# Side-chain replacements in a minibinder against a putative Fis-like protein

The target is a putative Fis-like DNA-binding protein from a Porticoccaceae bacterium.

Target sequence: MTADDIKVLDKKDINSYLTTPDYVPPAQQPTKDTQHSLRVSVADAMQRYFDDLDGQSTVNLYDLVLAEVEAPLLTAVMAYTRQNQSKASEILGLNRGTLRKKLKQYDLL

Starting binder sequence: QSEEERIKFLQILLAFLRAFRDMAEEEGNELARRIFQRLVEVIERAIREGMSRKEISEAMAKAILEVLEEDEARRQ

Co-folded model of the target and the binder:
Amino acid sequence: MTADDIKVLDKKDINSYLTTPDYVPPAQQPTKDTQHSLRVSVADAMQRYFDDLDGQSTVNLYDLVLAEVEAPLLTAVMAYTRQNQSKASEILGLNRGTLRKKLKQYDLL
Amino acid sequence: QSEEERIKFLQILLAFLRAFRDMAEEEGNELARRIFQRLVEVIERAIREGMSRKEISEAMAKAILEVLEEDEARRQ
Repeated sequence: MTADDIKVLDKKDINSYLTTPDYVPPAQQPTKDTQHSLRVSVADAMQRYFDDLDGQSTVNLYDLVLAEVEAPLLTAVMAYTRQNQSKASEILGLNRGTLRKKLKQYDLL
Repeated sequence: QSEEERIKFLQILLAFLRAFRDMAEEEGNELARRIFQRLVEVIERAIREGMSRKEISEAMAKAILEVLEEDEARRQ
């Protein structure tokens, strides 16, 4: 467990994860203070998490957070569409291939 | 230790959900704002009451489904 684990996650890479499909690009934000506060809040929370780790690997923190939200989201949207993947992909803003891959990943097929 | 790590992870998740809710509000996306607000409430409860991971996931899915169904009824 060496420096290679550190390269998996850093503050700058964490901030880039705020550009998920549901995230508004910074150039379209009506205020810069809102965008700054969002990135600072996420970065601060991640920094506190890393500071509390006792030298353990922090790989996949982004994936862990995403999975905690993404799995129940996919579950709900699939239930709402009565298992209609085309409609679910429209609601989620994902292409069908991406949606199907995620459904398999979370064992929702 | 494990409980402490769990609470800190839930606090990170809560920060993400609040940020996404605030973005949705700023964009005027009322459906997304309502979804993220309900998820914020689930995670706040999970921290307060010590909900299991399975209970949290089920509560989040239920909350999202309820918002989607409420939104459909409003659009009639």

All structures and changes in binding described here are computed predictions, not laboratory measurements.

1. Under M23F/L39W, the predicted affinity of the starting binder moves downward. Binder Met23, in helix 1, has no stable contact with the target, and Leu39, in helix 2, only grazes target Val69. With both enlarged to aromatic residues, the complex cannot be modelled reliably, so no contacts explain the loss. The starting design remains the current lead.

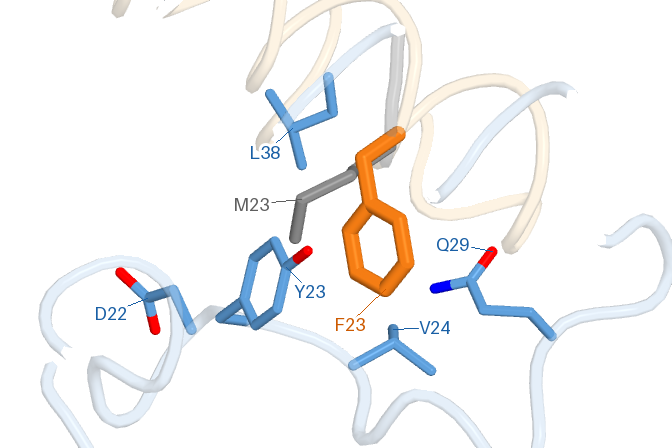
M23F overlaid on the earlier pose near target Tyr23, Val24 and Leu38, with the old side chain gray, the new one orange and target residues blue. Only one of the repeated predictions is pictured each time, with dashes for its possible hydrogen bonds; the discussion ignores those that don't recur across predictions.

2. The binder with E5I/E27Q is expected to bind about as avidly as the current lead. Ile5 reaches target Phe50, whereas Glu5 has no regular partner; position 27 has none in either form. The binder also moves, separating its Lys8 from a salt bridge with target Asp52 and its Ile12 from target Ala45. Gain and losses may cancel, and neither replacement is kept.

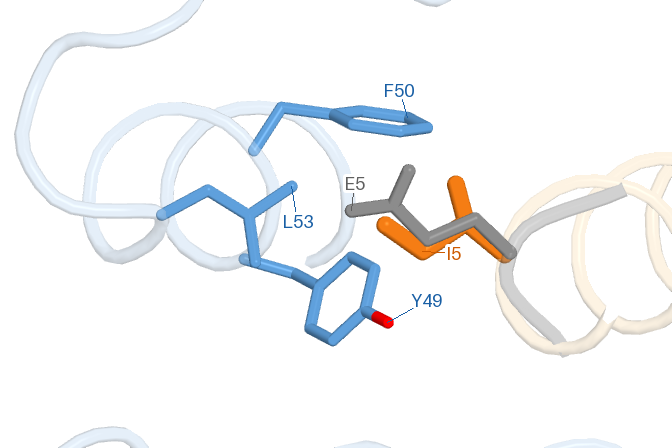
E5I near target Tyr49, Phe50 and Leu53, with the old binder overlaid on the new pose.

3. It would seem that L17V/F20W leaves predicted affinity much higher. Binder Phe20 makes no lasting contact, but Trp20 lies against target Tyr17, Leu18 and Val69 and hydrogen-bonds to the backbone of target Tyr17 and Thr19. Its indole offers a broader surface and an NH donor that phenylalanine lacks. The pose adjusts, bringing binder Leu13 onto target Val65, while position 17 only brushes target Val69 before and after. Trp20 is the likelier cause, although it is not tested alone. This candidate becomes the current lead.

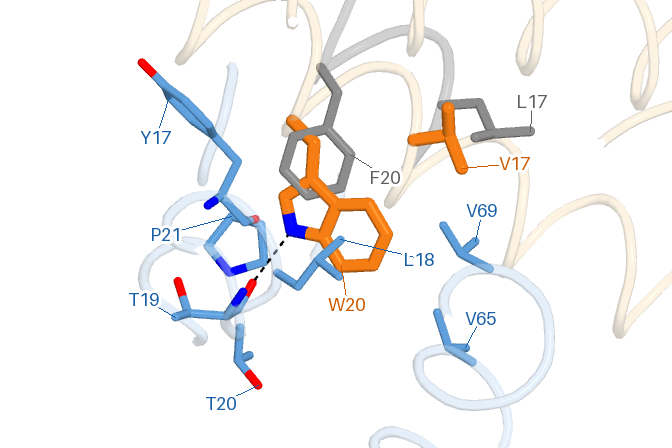
F20W and L17V with target Tyr17, Leu18, Thr19, Val65 and Val69.

4. Under A15P/M23Q, modelled affinity moves sharply downward. In the current lead, binder Ala15 rests on target Val42 and Met23 now meets target Tyr17. The candidate yields no dependable pose and is dropped. Proline lacks the backbone NH that a helix needs and may distort helix 1, though its effect is not separated from that of Gln23.

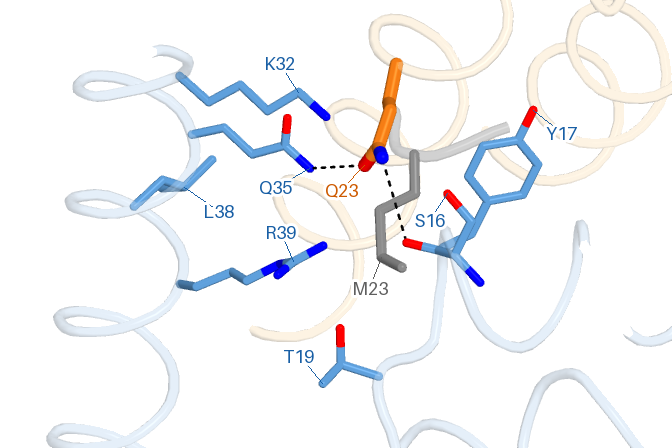
M23Q with target Tyr17, Thr19, Gln35 and Leu38.

5. The binder with N29G/R53E is predicted to bind far less avidly than the current lead. Binder Asn29, in a loop, touches target Tyr17, and glycine gives up that contact. In helix 3, Arg53 forms a salt bridge with target Glu68, whereas Glu53 sets one negative charge beside another. Repulsion and lost packing may both contribute, and the pair is discarded.

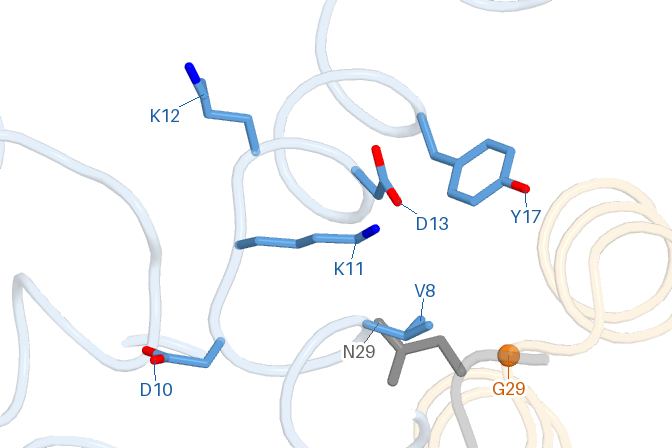
N29G with target Lys11, Lys12, Asp13 and Tyr17.

6. M23Q/A61I would seem to leave computed affinity higher. Binder Gln23 keeps the contact that methionine makes with target Tyr17. In helix 3, Ala61 sits against target Pro72 and Thr75, and the larger Ile61 also reaches target Ala76. Fuller coverage of this largely nonpolar patch plausibly explains the gain, though Gln23 may share in it. Both replacements join the current lead.

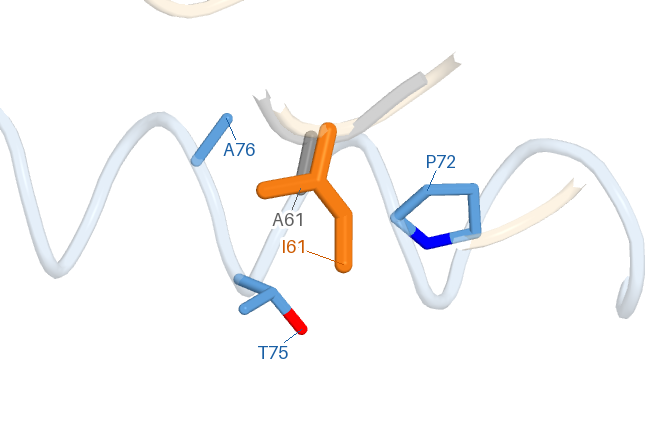
A61I with target Pro72, Thr75 and Ala76.

7. Under A15P/I56E, predicted affinity moves downward. Binder Ala15 fits against target Val42, but Pro15 only skims target Ser41 and Val42. Ile56 has no consistent partner, while Glu56 brings a like charge near target Glu68. Binder Phe9 loses target Leu61, although Arg6 gains a salt bridge to target Glu68 and Trp20 reaches target Val65. Helix strain and repulsion probably outweigh these gains, and the current lead stands.

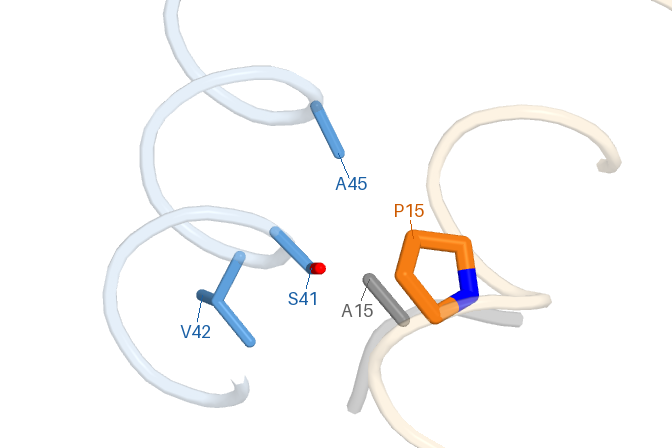
A15P with target Ser41, Val42 and Ala45.

8. The binder with L13W/R53K is expected to bind much less avidly than the current lead. Lys53 preserves the salt bridge to target Glu68. Binder Leu13 contacts target Val65 and Glu68, but Trp13 retains only the latter. The binder shifts: its Phe9 leaves target Val65, which Trp20 now reaches, and its Gln23 leaves target Tyr17. The indole may be too bulky at position 13, although lysine could also carry a cost. Neither is retained.

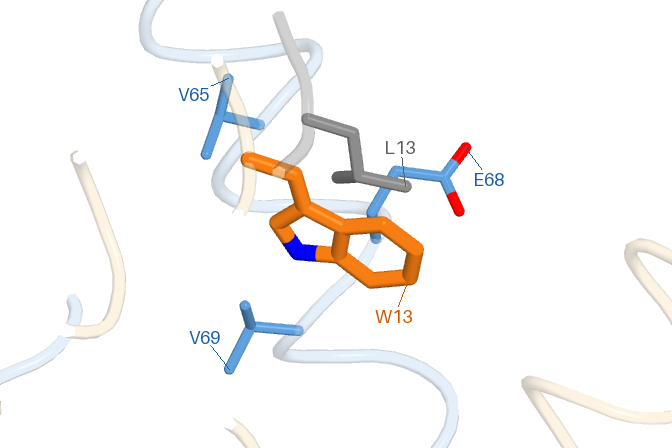
L13W with target Val65, Glu68 and Val69.

9. It would seem that E5Q/L68V leaves modelled affinity far lower. Binder position 5 goes from no stable contact to a glancing one with target Leu53. Binder Leu68 spans target Val77 and Tyr80, whereas the shorter Val68 reaches only Tyr80. Reduced reach and valine's weaker preference for helices are plausible causes. A new contact between binder Phe16 and target Val42 does not compensate, and the candidate is set aside.

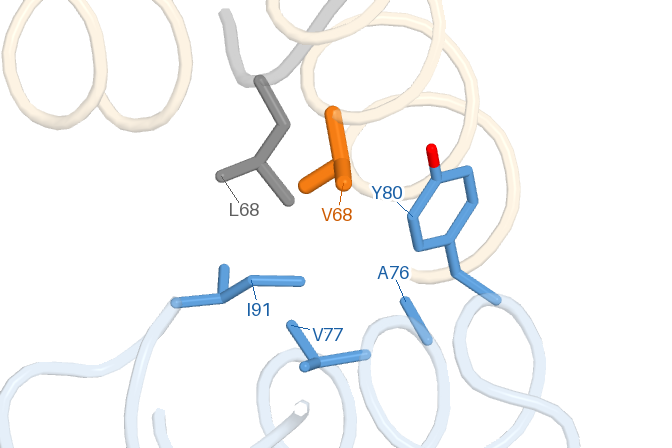
L68V with target Ala76, Val77, Tyr80 and Ile91.

10. Under I35K/L68M, computed affinity moves steeply downward. Binder Ile35, in helix 2, makes a hydrophobic contact with target Ile14 that the charged Lys35 does not. Met68 still meets target Val77 and Tyr80, but the pose changes and binder Glu69 parts from target Tyr80. Losing the isoleucine pairing may matter most, though the more flexible methionine cannot be cleared. The current lead is unchanged.

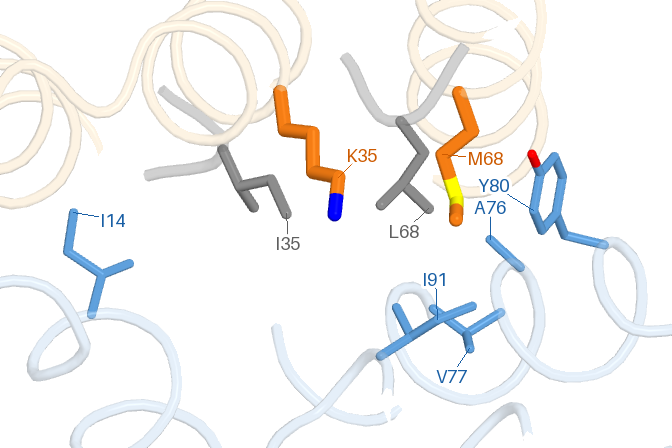
L68M and I35K with target Ile14, Val77 and Tyr80.

11. The binder with N29K/L39F is predicted to bind far less avidly than the current lead, and is not kept. In the lead, binder Asn29 both contacts and hydrogen-bonds to target Tyr17; Lys29 merely brushes target Leu18. In the altered pose, Phe39 meets target Val69 more fully than leucine does, and Trp20 adds target Val65. Together with candidate 5, this suggests that asparagine suits the loop, although neither candidate isolates it.

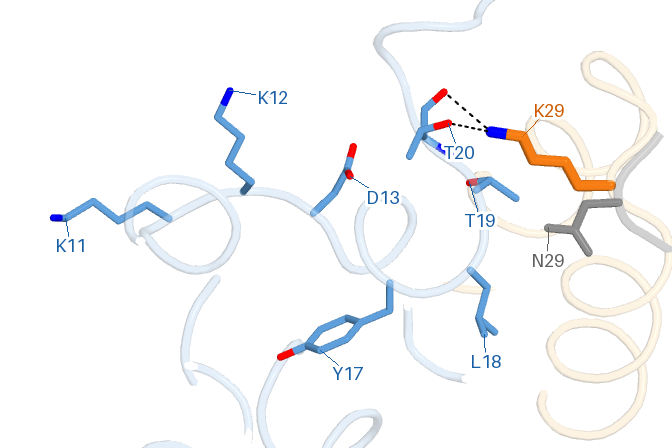
N29K with target Asp13, Tyr17 and Leu18.

12. Q11D/F16I appears to leave predicted affinity much lower. Binder Gln11 lies at the fringe of target Ala45 and Arg48, while Phe16 nestles against target Tyr62 and Val65. The candidate has no trustworthy pose, so its contacts are unknown. A branched isoleucine may substitute poorly for the flat ring, and aspartate may weaken the helix. Both are discarded.

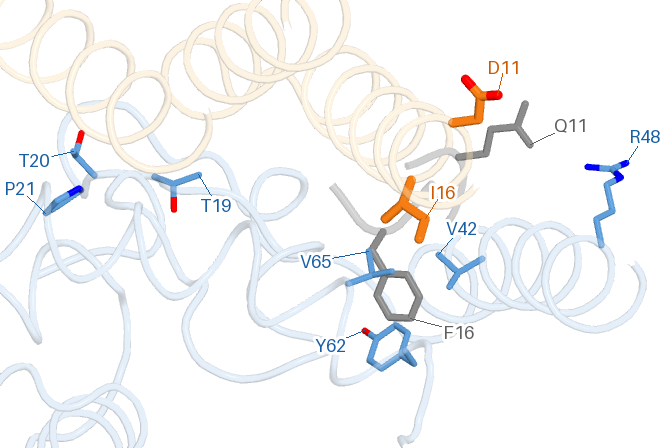
F16I and Q11D with target Val42, Arg48, Tyr62 and Val65.

13. Under F16L/L68M, expected affinity moves far downward. These replacements alter the binder's contacts with target Tyr62 and Val65 at position 16, and with target Val77 and Tyr80 at position 68. Both remain hydrophobic, yet no reliable complex emerges. Shape may therefore matter at one or both sites; Met68 also appears in candidate 10, so the loss cannot be assigned to Leu16 alone. The current lead stays.

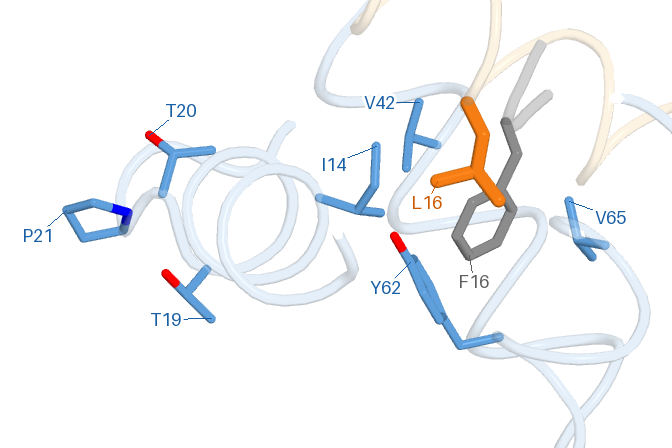
F16L with target Pro21, Val42, Tyr62 and Val65.

14. The binder with E5Y/F16G should, by prediction, bind much less avidly than the current lead. Binder Glu5 has no regular contact to lose, but glycine removes the whole Phe16 side chain from target Tyr62 and Val65 and tends to loosen helices. The candidate cannot be placed with confidence and is dropped. That every replacement of Phe16 ends this way suggests its ring matters, although each has a companion change.

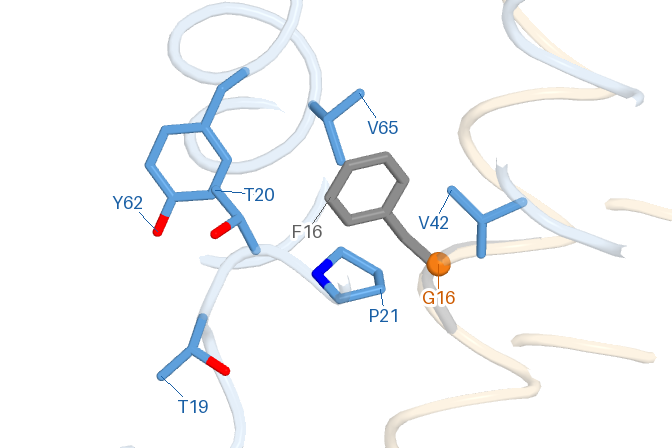
F16G overlaid on the earlier pose, with target Val42, Tyr62 and Val65.

15. It would seem that A15S/E26K leaves modelled affinity about where it was. Binder Ser15 exchanges alanine's contact with target Val42 for faint ones with target Val24, Pro25 and Ala27. Position 26 has no steady partner with either charge, which may explain why reversal is tolerated. Serine is small and, unlike proline, keeps its backbone NH. The candidate is not adopted.

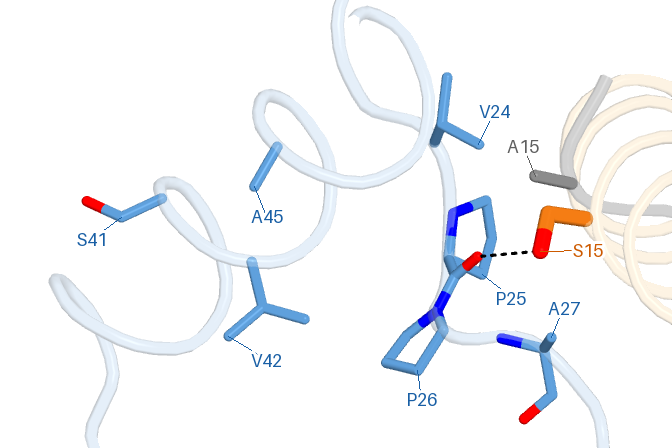
A15S with target Val24, Pro25, Ala27 and Val42.

16. Under L13P/L31I, predicted affinity moves sharply downward. Binder Leu13 lies against target Val65 and Glu68, while Leu31 makes no lasting target contact. No dependable pose is available to interpret, but proline probably both sacrifices the leucine's packing and disturbs helix 1. Neither replacement is carried forward.

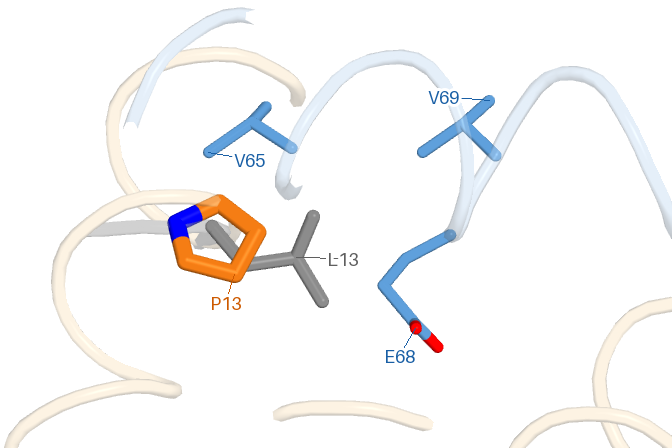
L13P overlaid on the earlier pose, with target Val65, Glu68 and Val69.

17. The binder with L13S/A24V is expected to bind far less avidly than the current lead. Small, polar Ser13 scarcely reaches target Val65, where leucine covers both Val65 and Glu68. Binder Val24 loses alanine's contact with target Tyr17, and the pose moves. Either replacement could be responsible, though candidates 8 and 16 also suggest that leucine fits position 13 closely. The pair is not kept.

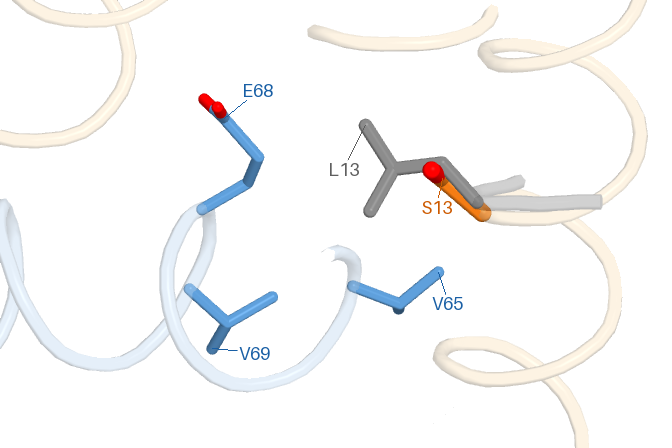
L13S with target Val65, Glu68 and Val69.

The best design overall is candidate 6, which carries L17V/F20W/M23Q/A61I. Its interface is modelled with confidence, and its predicted binding is far better than that of the starting design.

Final sequence: QSEEERIKFLQILLAFVRAWRDQAEEEGNELARRIFQRLVEVIERAIREGMSRKEISEAMIKAILEVLEEDEARRQ

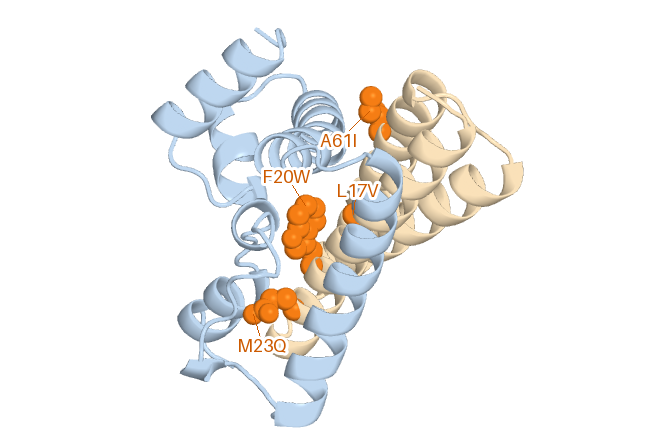
The final complex, with the target pale blue, the binder pale orange and the side chains of L17V/F20W/M23Q/A61I as orange spheres.

The predictions favor a binder that covers the target's helices with closely fitted hydrophobic side chains. In binder helix 1, Phe9 and Ile12 flank target Leu61, a leucine at 13 covers target Val65 and Glu68, and a phenylalanine at 16 meets target Tyr62 and Val65. In helix 3, Met60, Ile61, Ile64, Leu65 and Leu68 follow the target surface from Pro72 to Tyr80.

They also favor engaging the region around target Tyr17, with a tryptophan at binder position 20 and an asparagine at 29, each supplying packing and a hydrogen bond, and a hydrophobic residue at 35 against target Ile14. A positive charge at binder position 53, here arginine, complements target Glu68.

Because the replacements come in pairs, these preferences are inferences. On that footing, the predictions argue against proline in helix 1, acidic residues at binder positions 53 and 56, lysine at 29 or 35, and changes of size or shape at 13, 16 and 68, even conservative ones.